# Fitting a minibinder to a DUF4142 domain-containing protein

How can a small protein cover an oily patch ringed by positive charge? This site on a DUF4142 domain-containing protein from Acetobacteroides sets leucine, isoleucine and phenylalanine among lysines and arginines, so a partner must accommodate both kinds of chemistry. All structures and binding outcomes here are computed, and none has been checked by experiment.

Target sequence: MKLPNLRSYALFLAVLLWAISASAGYSSIDRSGFYAAYTSASIDGINNFISKLENGSSSESKAFLGALLMRKSGLLNNKKEQLNLFKKGRMLLEKEIETSPNNAEFRFLRITIQEQAPKILGYNKNLEQDKKVLAKGFKDLNQETQKAILGYVQKSRLLKSTDLN

Starting 73-residue binder: MSRYQENLAELSPEEREEFLRELEEFLEDRGIDEDDLEEDDKEDVVILMWFDVFFNGGDPSSFSAQEIREALQ

Co-folded model of the target and the binder:
Amino acid sequence: MKLPNLRSYALFLAVLLWAISASAGYSSIDRSGFYAAYTSASIDGINNFISKLENGSSSESKAFLGALLMRKSGLLNNKKEQLNLFKKGRMLLEKEIETSPNNAEFRFLRITIQEQAPKILGYNKNLEQDKKVLAKGFKDLNQETQKAILGYVQKSRLLKSTDLN
Amino acid sequence: MSRYQENLAELSPEEREEFLRELEEFLEDRGIDEDDLEEDDKEDVVILMWFDVFFNGGDPSSFSAQEIREALQ
């Protein structure tokens, strides 16, 4: 009774701590807030979310920052700042995709930037592979991320809802 | 070969002709001589064309020649 109960508590506590870590989806990144900023035409909204990401060192923080910088660049009036910000954002996202090539969410972020880009930038080569990785990993994604992807499907020529089952 | 030249060569002949026409019009509308651009500048010009078409509705007056030259420095 006495000592076995203590061992049972230690095992239960260890499992609970592991479950808390796993369920914390410990990115700490608010997916709903991120995608609201990402799809907005509001520089202030984008800047607010950028400030939340700049102190993060995780792969997700860097990839999401890269995507937001590229979105922000399209809203700026200063051409040098637009170009520099787009290139910085592109470098951040590409680096995280290179490091984690099977991350379906990062591939989705790249699709949303590159699908409308002129072919001369060479982005058409990424779109089919990005679509394949996204389709394979879609069901494992955070539900808020899945919702954002399905929202994007409504306006995408590349992605169909049938690709994501 | 530069990234720009590799990408240009991979376009179909029709896509390449259309892109080169668009590039020529973009530069001509702004008084920029394409021969003054280095190869590294051409990718940057394409990015700026994309912003002009995608976000600004393709208004030639939105990008002055001085603003483009400063962006490329």

Swaps are always in the binder, and the partners named for them belong to the target. Each design is made from, and compared with, the best design so far.

## The Ile120 edge and the central helix

Q: Asn7, in the binder's first helix, rests on the target's Ile120 and hydrogen-bonds to the backbone of Ile120 and Leu121. Is Asn7Glu predicted to be deleterious to binding?

A: No, it is predicted to be neutral. Glu7 only grazes Leu121, Gly122 and Lys125. A carboxylate cannot donate hydrogen bonds as an amide can, but its charge may compensate near the lysine. The starting design stays.

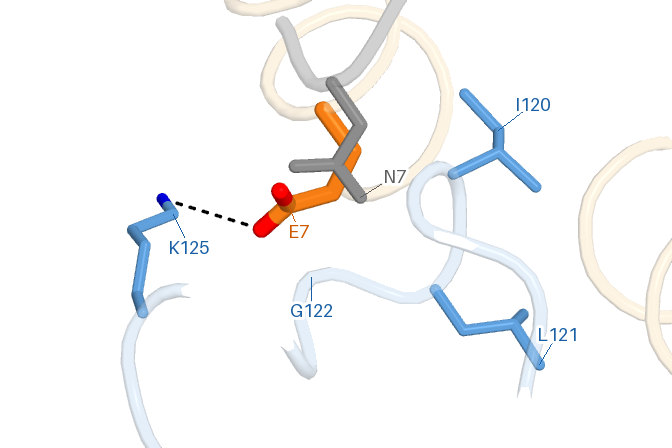
Asn7Glu beside Ile120, Leu121, Gly122 and Lys125, with the old side chain gray, the new one orange and target residues blue. These views use one predicted model apiece and draw its polar contacts as dashes; the description keeps to bonds found in a majority of the models.

Q: In the third, central helix, Glu39 has no steady partner and Phe54 lies against the target's Gln116. How is predicted binding affected by Glu39Asp/Phe54Val?

A: Positively. Neither new residue makes a steady contact, although binder Asn7 gains a hydrogen bond to target Lys125. A bulky ring beside Gln116 seems dispensable, but neither swap can be credited alone. Both are carried forward.

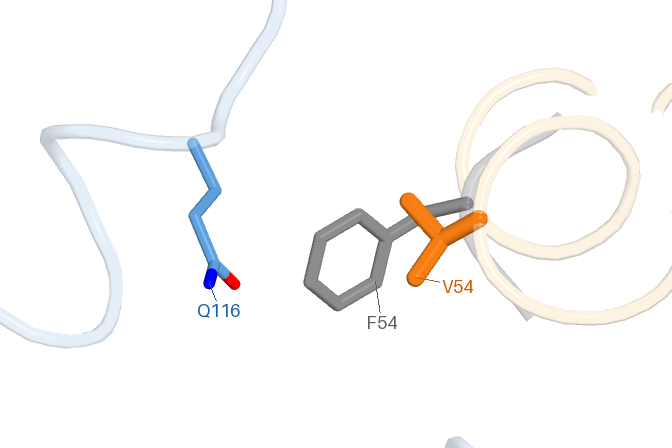
Phe54Val with the target's Gln116.

Q: In the same helix, Asp44 touches the target's Leu83 and forms a salt bridge with Lys87. Trp50 lies against Phe86, Gln116, Ala117, Pro118 and Leu121, and hydrogen-bonds to the Gln116 backbone. How would Asp44Leu/Trp50Ile change engagement with the target?

A: It greatly weakens predicted engagement, and the binder can no longer be placed reliably. Isoleucine probably cannot fill the space of a broad indole ring, though this design cannot separate the two swaps. Neither is kept.

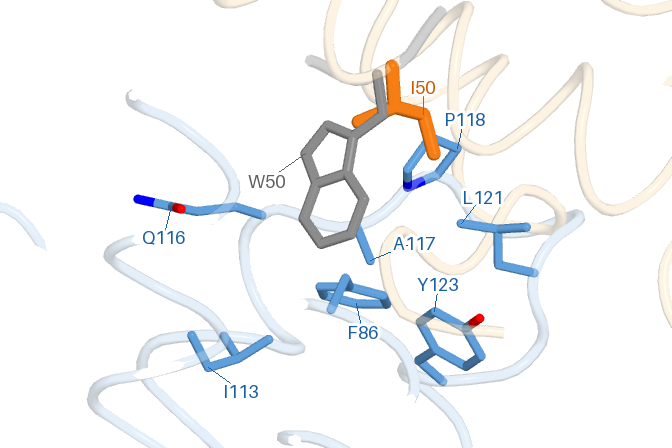
Trp50Ile laid onto the earlier design's pose, among target residues including Phe86, Gln116, Pro118 and Leu121.

Q: Glu10 in the first helix pairs with the target's Lys125, Asp44 meets Leu83 and Lys87, and the terminal Gln73 brushes Lys80. Would the binder bind better or worse after Glu10Gln/Asp44Ile/Gln73Ala?

A: Much worse, apparently, with no dependable pose predicted. Removing acids that face lysines may weaken attraction, and β-branched isoleucine may fit the helix poorly, but the responsible swap is unknown. All are dropped.

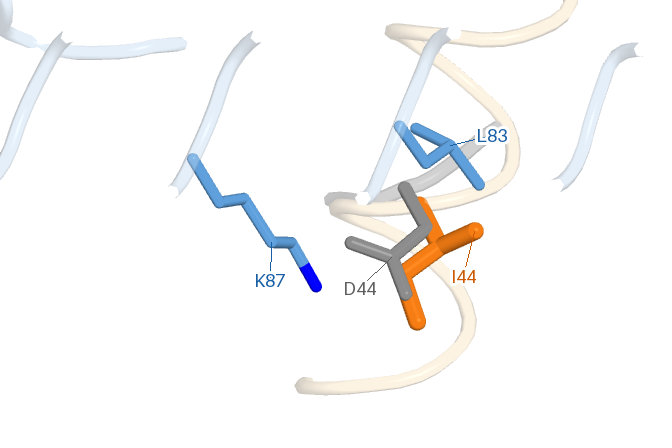
Asp44Ile laid onto the earlier design's pose, beside the target's Leu83 and Lys87.

## The outer surface and the Gly74 rim

Q: Arg21, in the second helix, has no lasting contact with the target. Is Arg21Glu predicted to be deleterious?

A: No, the predicted effect is neutral. Glu21 has no partner either. Elsewhere, binder Arg3 gains a salt bridge to target Glu94 while binder Tyr4 and Asn7 let go of Ile120, changes that may offset each other. The swap is not kept.

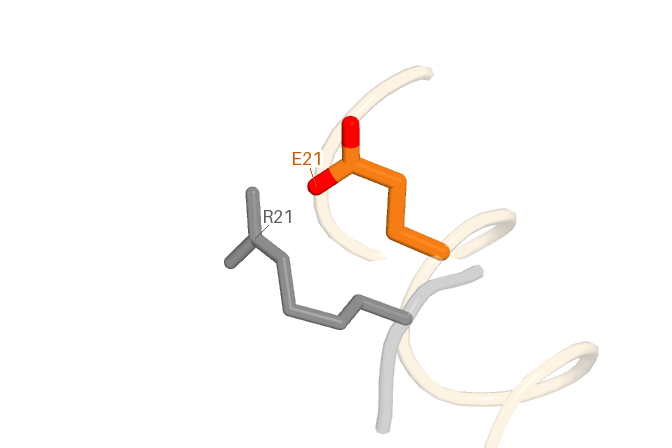
Arg21Glu, with no target residue close enough to draw.

Q: Glu15 in the second helix pairs with the target's Lys119, and Ala71 in the fourth nestles against Lys79 and Lys80. How is predicted binding affected by Glu15Asp/Ala71Glu?

A: Negatively. Asp15 keeps the salt bridge, but Glu71 finds no steady partner, the binder shifts, and its Phe63 leaves Lys79. A small residue may suit position 71 better than a long acid, although the swaps are not tested separately. Both are dropped.

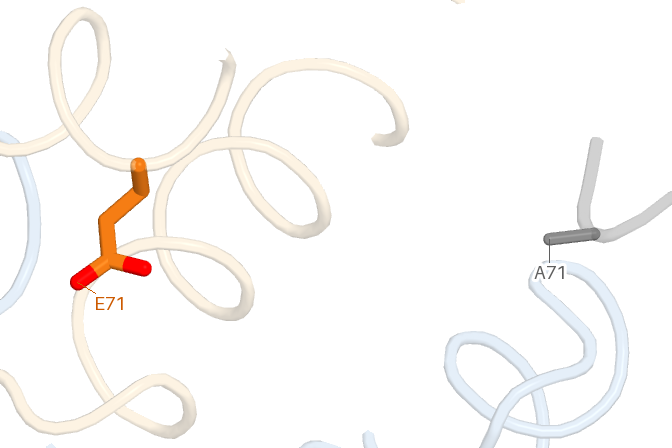
Ala71Glu, with the old binder laid onto the new pose and no target residue close enough to draw.

Q: Glu15 pairs with the target's Lys119, and Phe55 in the central helix covers Gly74 and Leu75. How would Glu15Lys/Phe55Arg change engagement?

A: It leaves predicted engagement about the same. Lys15 has no steady partner, while Arg55 hydrogen-bonds to Asn77 and the Leu76 backbone, close to the like-charged Lys79. The new bonds may balance the losses. The best design so far stands.

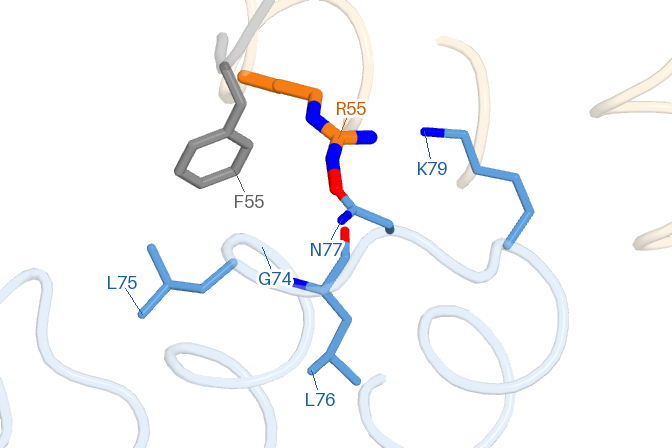
Phe55Arg with the target's Gly74, Leu75, Leu76, Asn77 and Lys79.

Q: Ala9 in the first helix and Asp52 in the central helix lack steady partners, while Phe51 touches the target's Gly74, Gln82 and Phe86. Would the binder bind better or worse after Ala9Glu/Phe51Leu/Asp52Phe?

A: Better, the prediction says. Leu51 keeps only Phe86, and Glu9 and Phe52 make no steady contact. However, binder Trp50 now reaches target Ile113, and binder Asn56 hydrogen-bonds to the Gly74 backbone. The smaller leucine may let the helix settle, but the gain belongs to the set, which is carried forward.

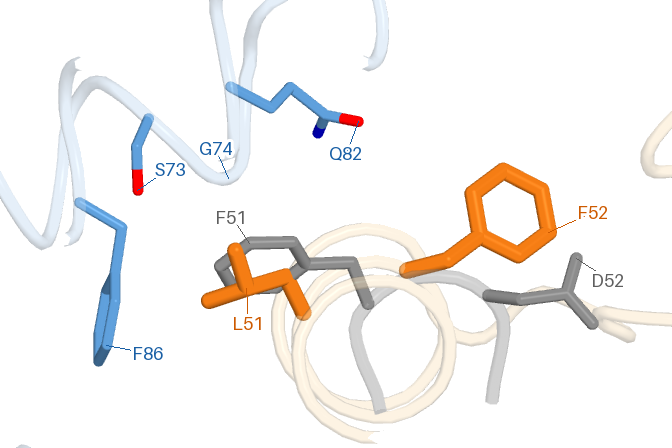
Phe51Leu/Asp52Phe near the target's Ser73, Gly74, Gln82 and Phe86.

Q: Ser12, in the loop after the first helix, has no steady target partner. Is Ser12Asp predicted to be deleterious?

A: No; it is predicted to be advantageous. Asp12 has no partner either, so contacts do not explain the gain. Aspartate may cap the start of the next helix or add attraction to a basic site. It is kept.

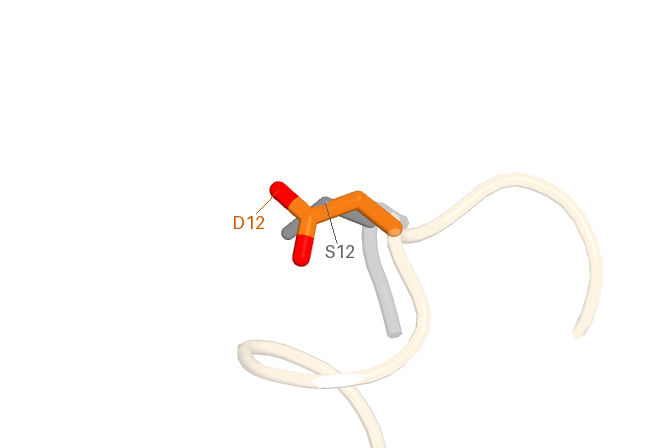
Ser12Asp, with no target residue near enough to show.

## Around Lys79 and the binder's loops

Q: Glu70, in the fourth helix, only skims the target's Lys80. How is predicted binding affected by Glu70Ala?

A: Negatively. Ala70 skims Lys80 too, so the contacts say little. An acid may help near lysines even without a steady salt bridge. Glu70 stays.

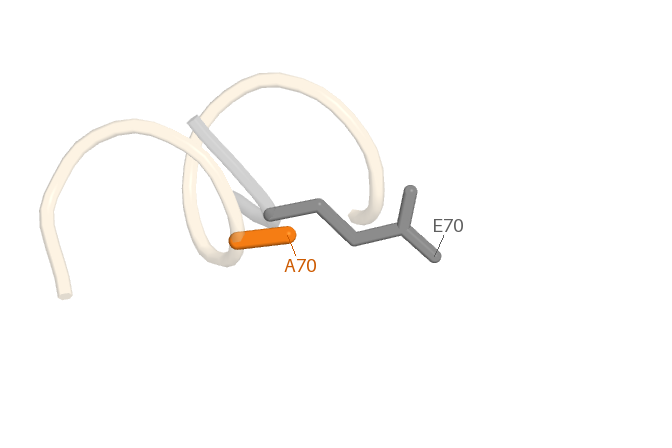
Glu70Ala, with no target residue within drawing range.

Q: Along the central helix, Glu43 leans on the target's Leu121, Phe55 on Arg71 and Gly74, and Asn56 hydrogen-bonds to the Gly74 backbone. How would Glu43Trp/Phe55Tyr/Asn56Met change engagement?

A: It weakens predicted engagement. Trp43 touches Tyr123 as well as Leu121, Tyr55 keeps the same partners, and Met56 rests on Gly74 without the hydrogen bond. Added bulk may not repay the lost bond and charge, though no single swap can be blamed. None is kept.

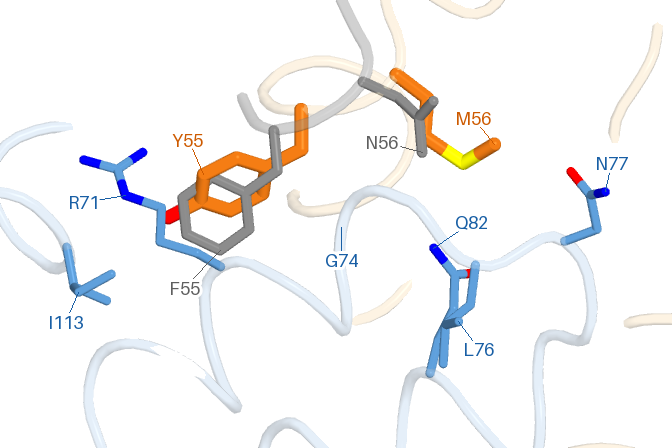
Phe55Tyr/Asn56Met near target residues including Arg71, Gly74 and Ile113, with the old binder laid onto the new pose.

Q: Phe63, in the loop before the fourth helix, lies against the target's Lys79. Would the binder bind better or worse after Phe63Tyr?

A: Far worse, according to the prediction. Tyr63 still touches Lys79 and binder Asn56 gains contact with Leu75, but binder Glu67 loses its salt bridge to Lys79. The added hydroxyl may disturb the fit around that lysine. Phe63 stays.

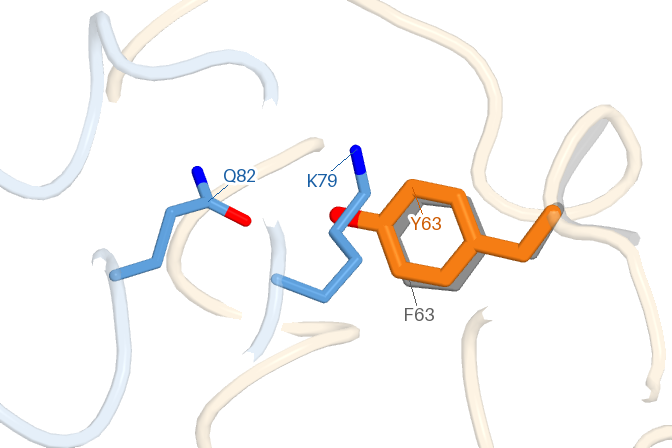
Phe63Tyr beside the target's Lys79 and Gln82.

Q: Glu34, in the loop before the central helix, makes no steady target contact. Is Glu34Pro predicted to be deleterious?

A: No; the predicted effect is advantageous. Pro34 has no target partner, and binder Glu43 even loses touch with Leu121, so contacts offer no explanation. Proline may stiffen the loop in a useful shape. It is carried forward.

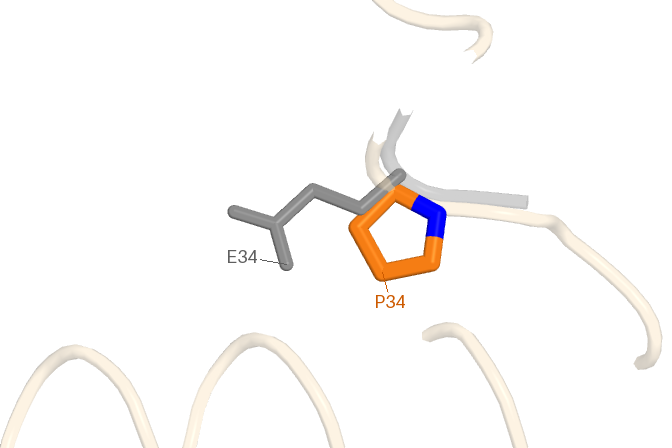
Glu34Pro, with no target residue close enough to draw.

Q: Glu67, in the fourth helix, forms a salt bridge with the target's Lys79. How is predicted binding affected by Glu67Gln?

A: Negatively. Gln67 makes only glancing contact with Lys79. Glutamine is nearly the same size but uncharged, which suggests that the charge is what matters. Glu67 stays.

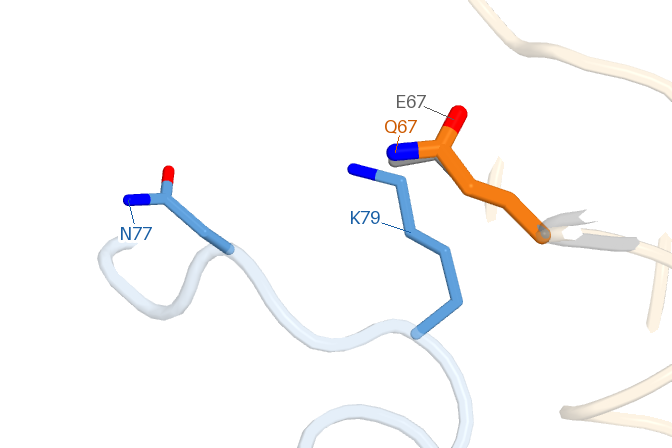
Glu67Gln near the target's Asn77 and Lys79, with the old binder laid onto the new pose.

## The Ile120 and Leu83 surfaces

Q: Phe19, in the second helix, presses against the target's Ile120. How would Phe19Arg change engagement?

A: It sharply weakens predicted engagement. Arg19 hardly reaches Ile120, and binder Asn7 stops resting on it, though it gains a hydrogen bond to the Leu121 backbone. A charged side chain probably disrupts the nonpolar cradle around Ile120. Phe19 stays.

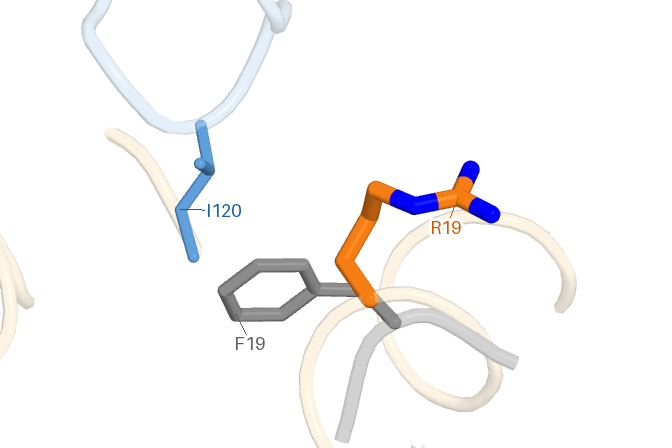
Phe19Arg with the target's Ile120.

Q: Asp44 still touches the target's Leu83 and pairs with Lys87. Would the binder bind better or worse after Asp44Leu alone?

A: Neither; predicted binding is similar, so Asp44 stays. Leu44 keeps the Leu83 contact, and nonpolar packing may offset the missing salt bridge. This points to Trp50Ile as the likelier cause of the earlier Asp44Leu/Trp50Ile loss, although the binder has changed since.

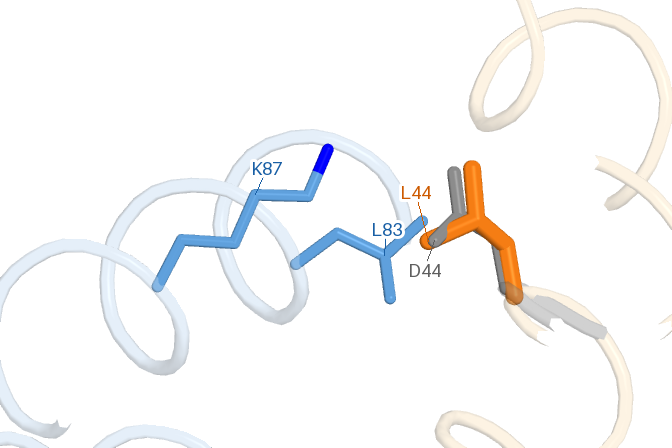
Asp44Leu beside the target's Leu83 and Lys87.

## What the site favors

The best design overall carries Ala9Glu/Ser12Asp/Glu34Pro/Glu39Asp/Phe51Leu/Asp52Phe/Phe54Val. It has a confidently modelled interface and is predicted to bind far better than the starting design.

Its sequence: MSRYQENLEELDPEEREEFLRELEEFLEDRGIDPDDLEDDDKEDVVILMWLFVVFNGGDPSSFSAQEIREALQ

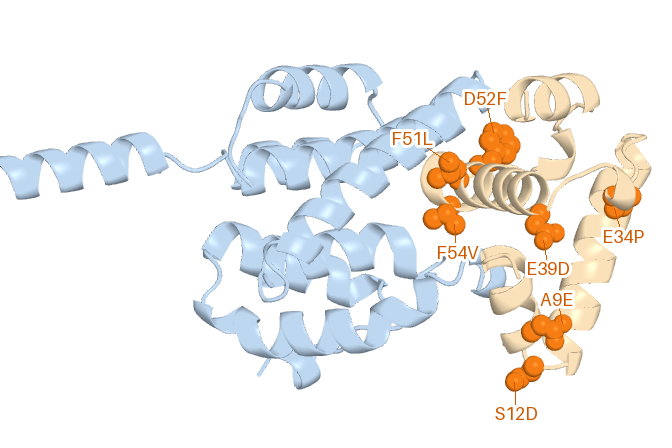
The whole final complex, with the target pale blue, the binder pale orange and side chains that differ from the start as orange spheres.

The predictions favor a nonpolar center. Binder Trp50 spreads its large ring across the target's Phe86, Ile113, Pro118 and Leu121, flanked by Val46, Ile47 and Leu48. Phe19 cradles target Ile120 together with Tyr4 and Leu8. Smaller nonpolar residues suffice at binder positions 51 and 54, and position 44 accepts aspartate or leucine.

At the rim, the predictions favor plain phenylalanine at binder position 63 and an acid at 67, both facing target Lys79, plus an acid at 70 near Lys80. Less certainly, they favor a small residue at 71 and asparagine at 56 for the target's Gly74 backbone. Away from the contacts, the binder's loops benefit from Asp12 and Pro34.

The changes they discourage are arginine at binder position 19, a hydroxyl on the ring at 63, neutralizing Glu67 or Glu70 and, probably, shrinking Trp50.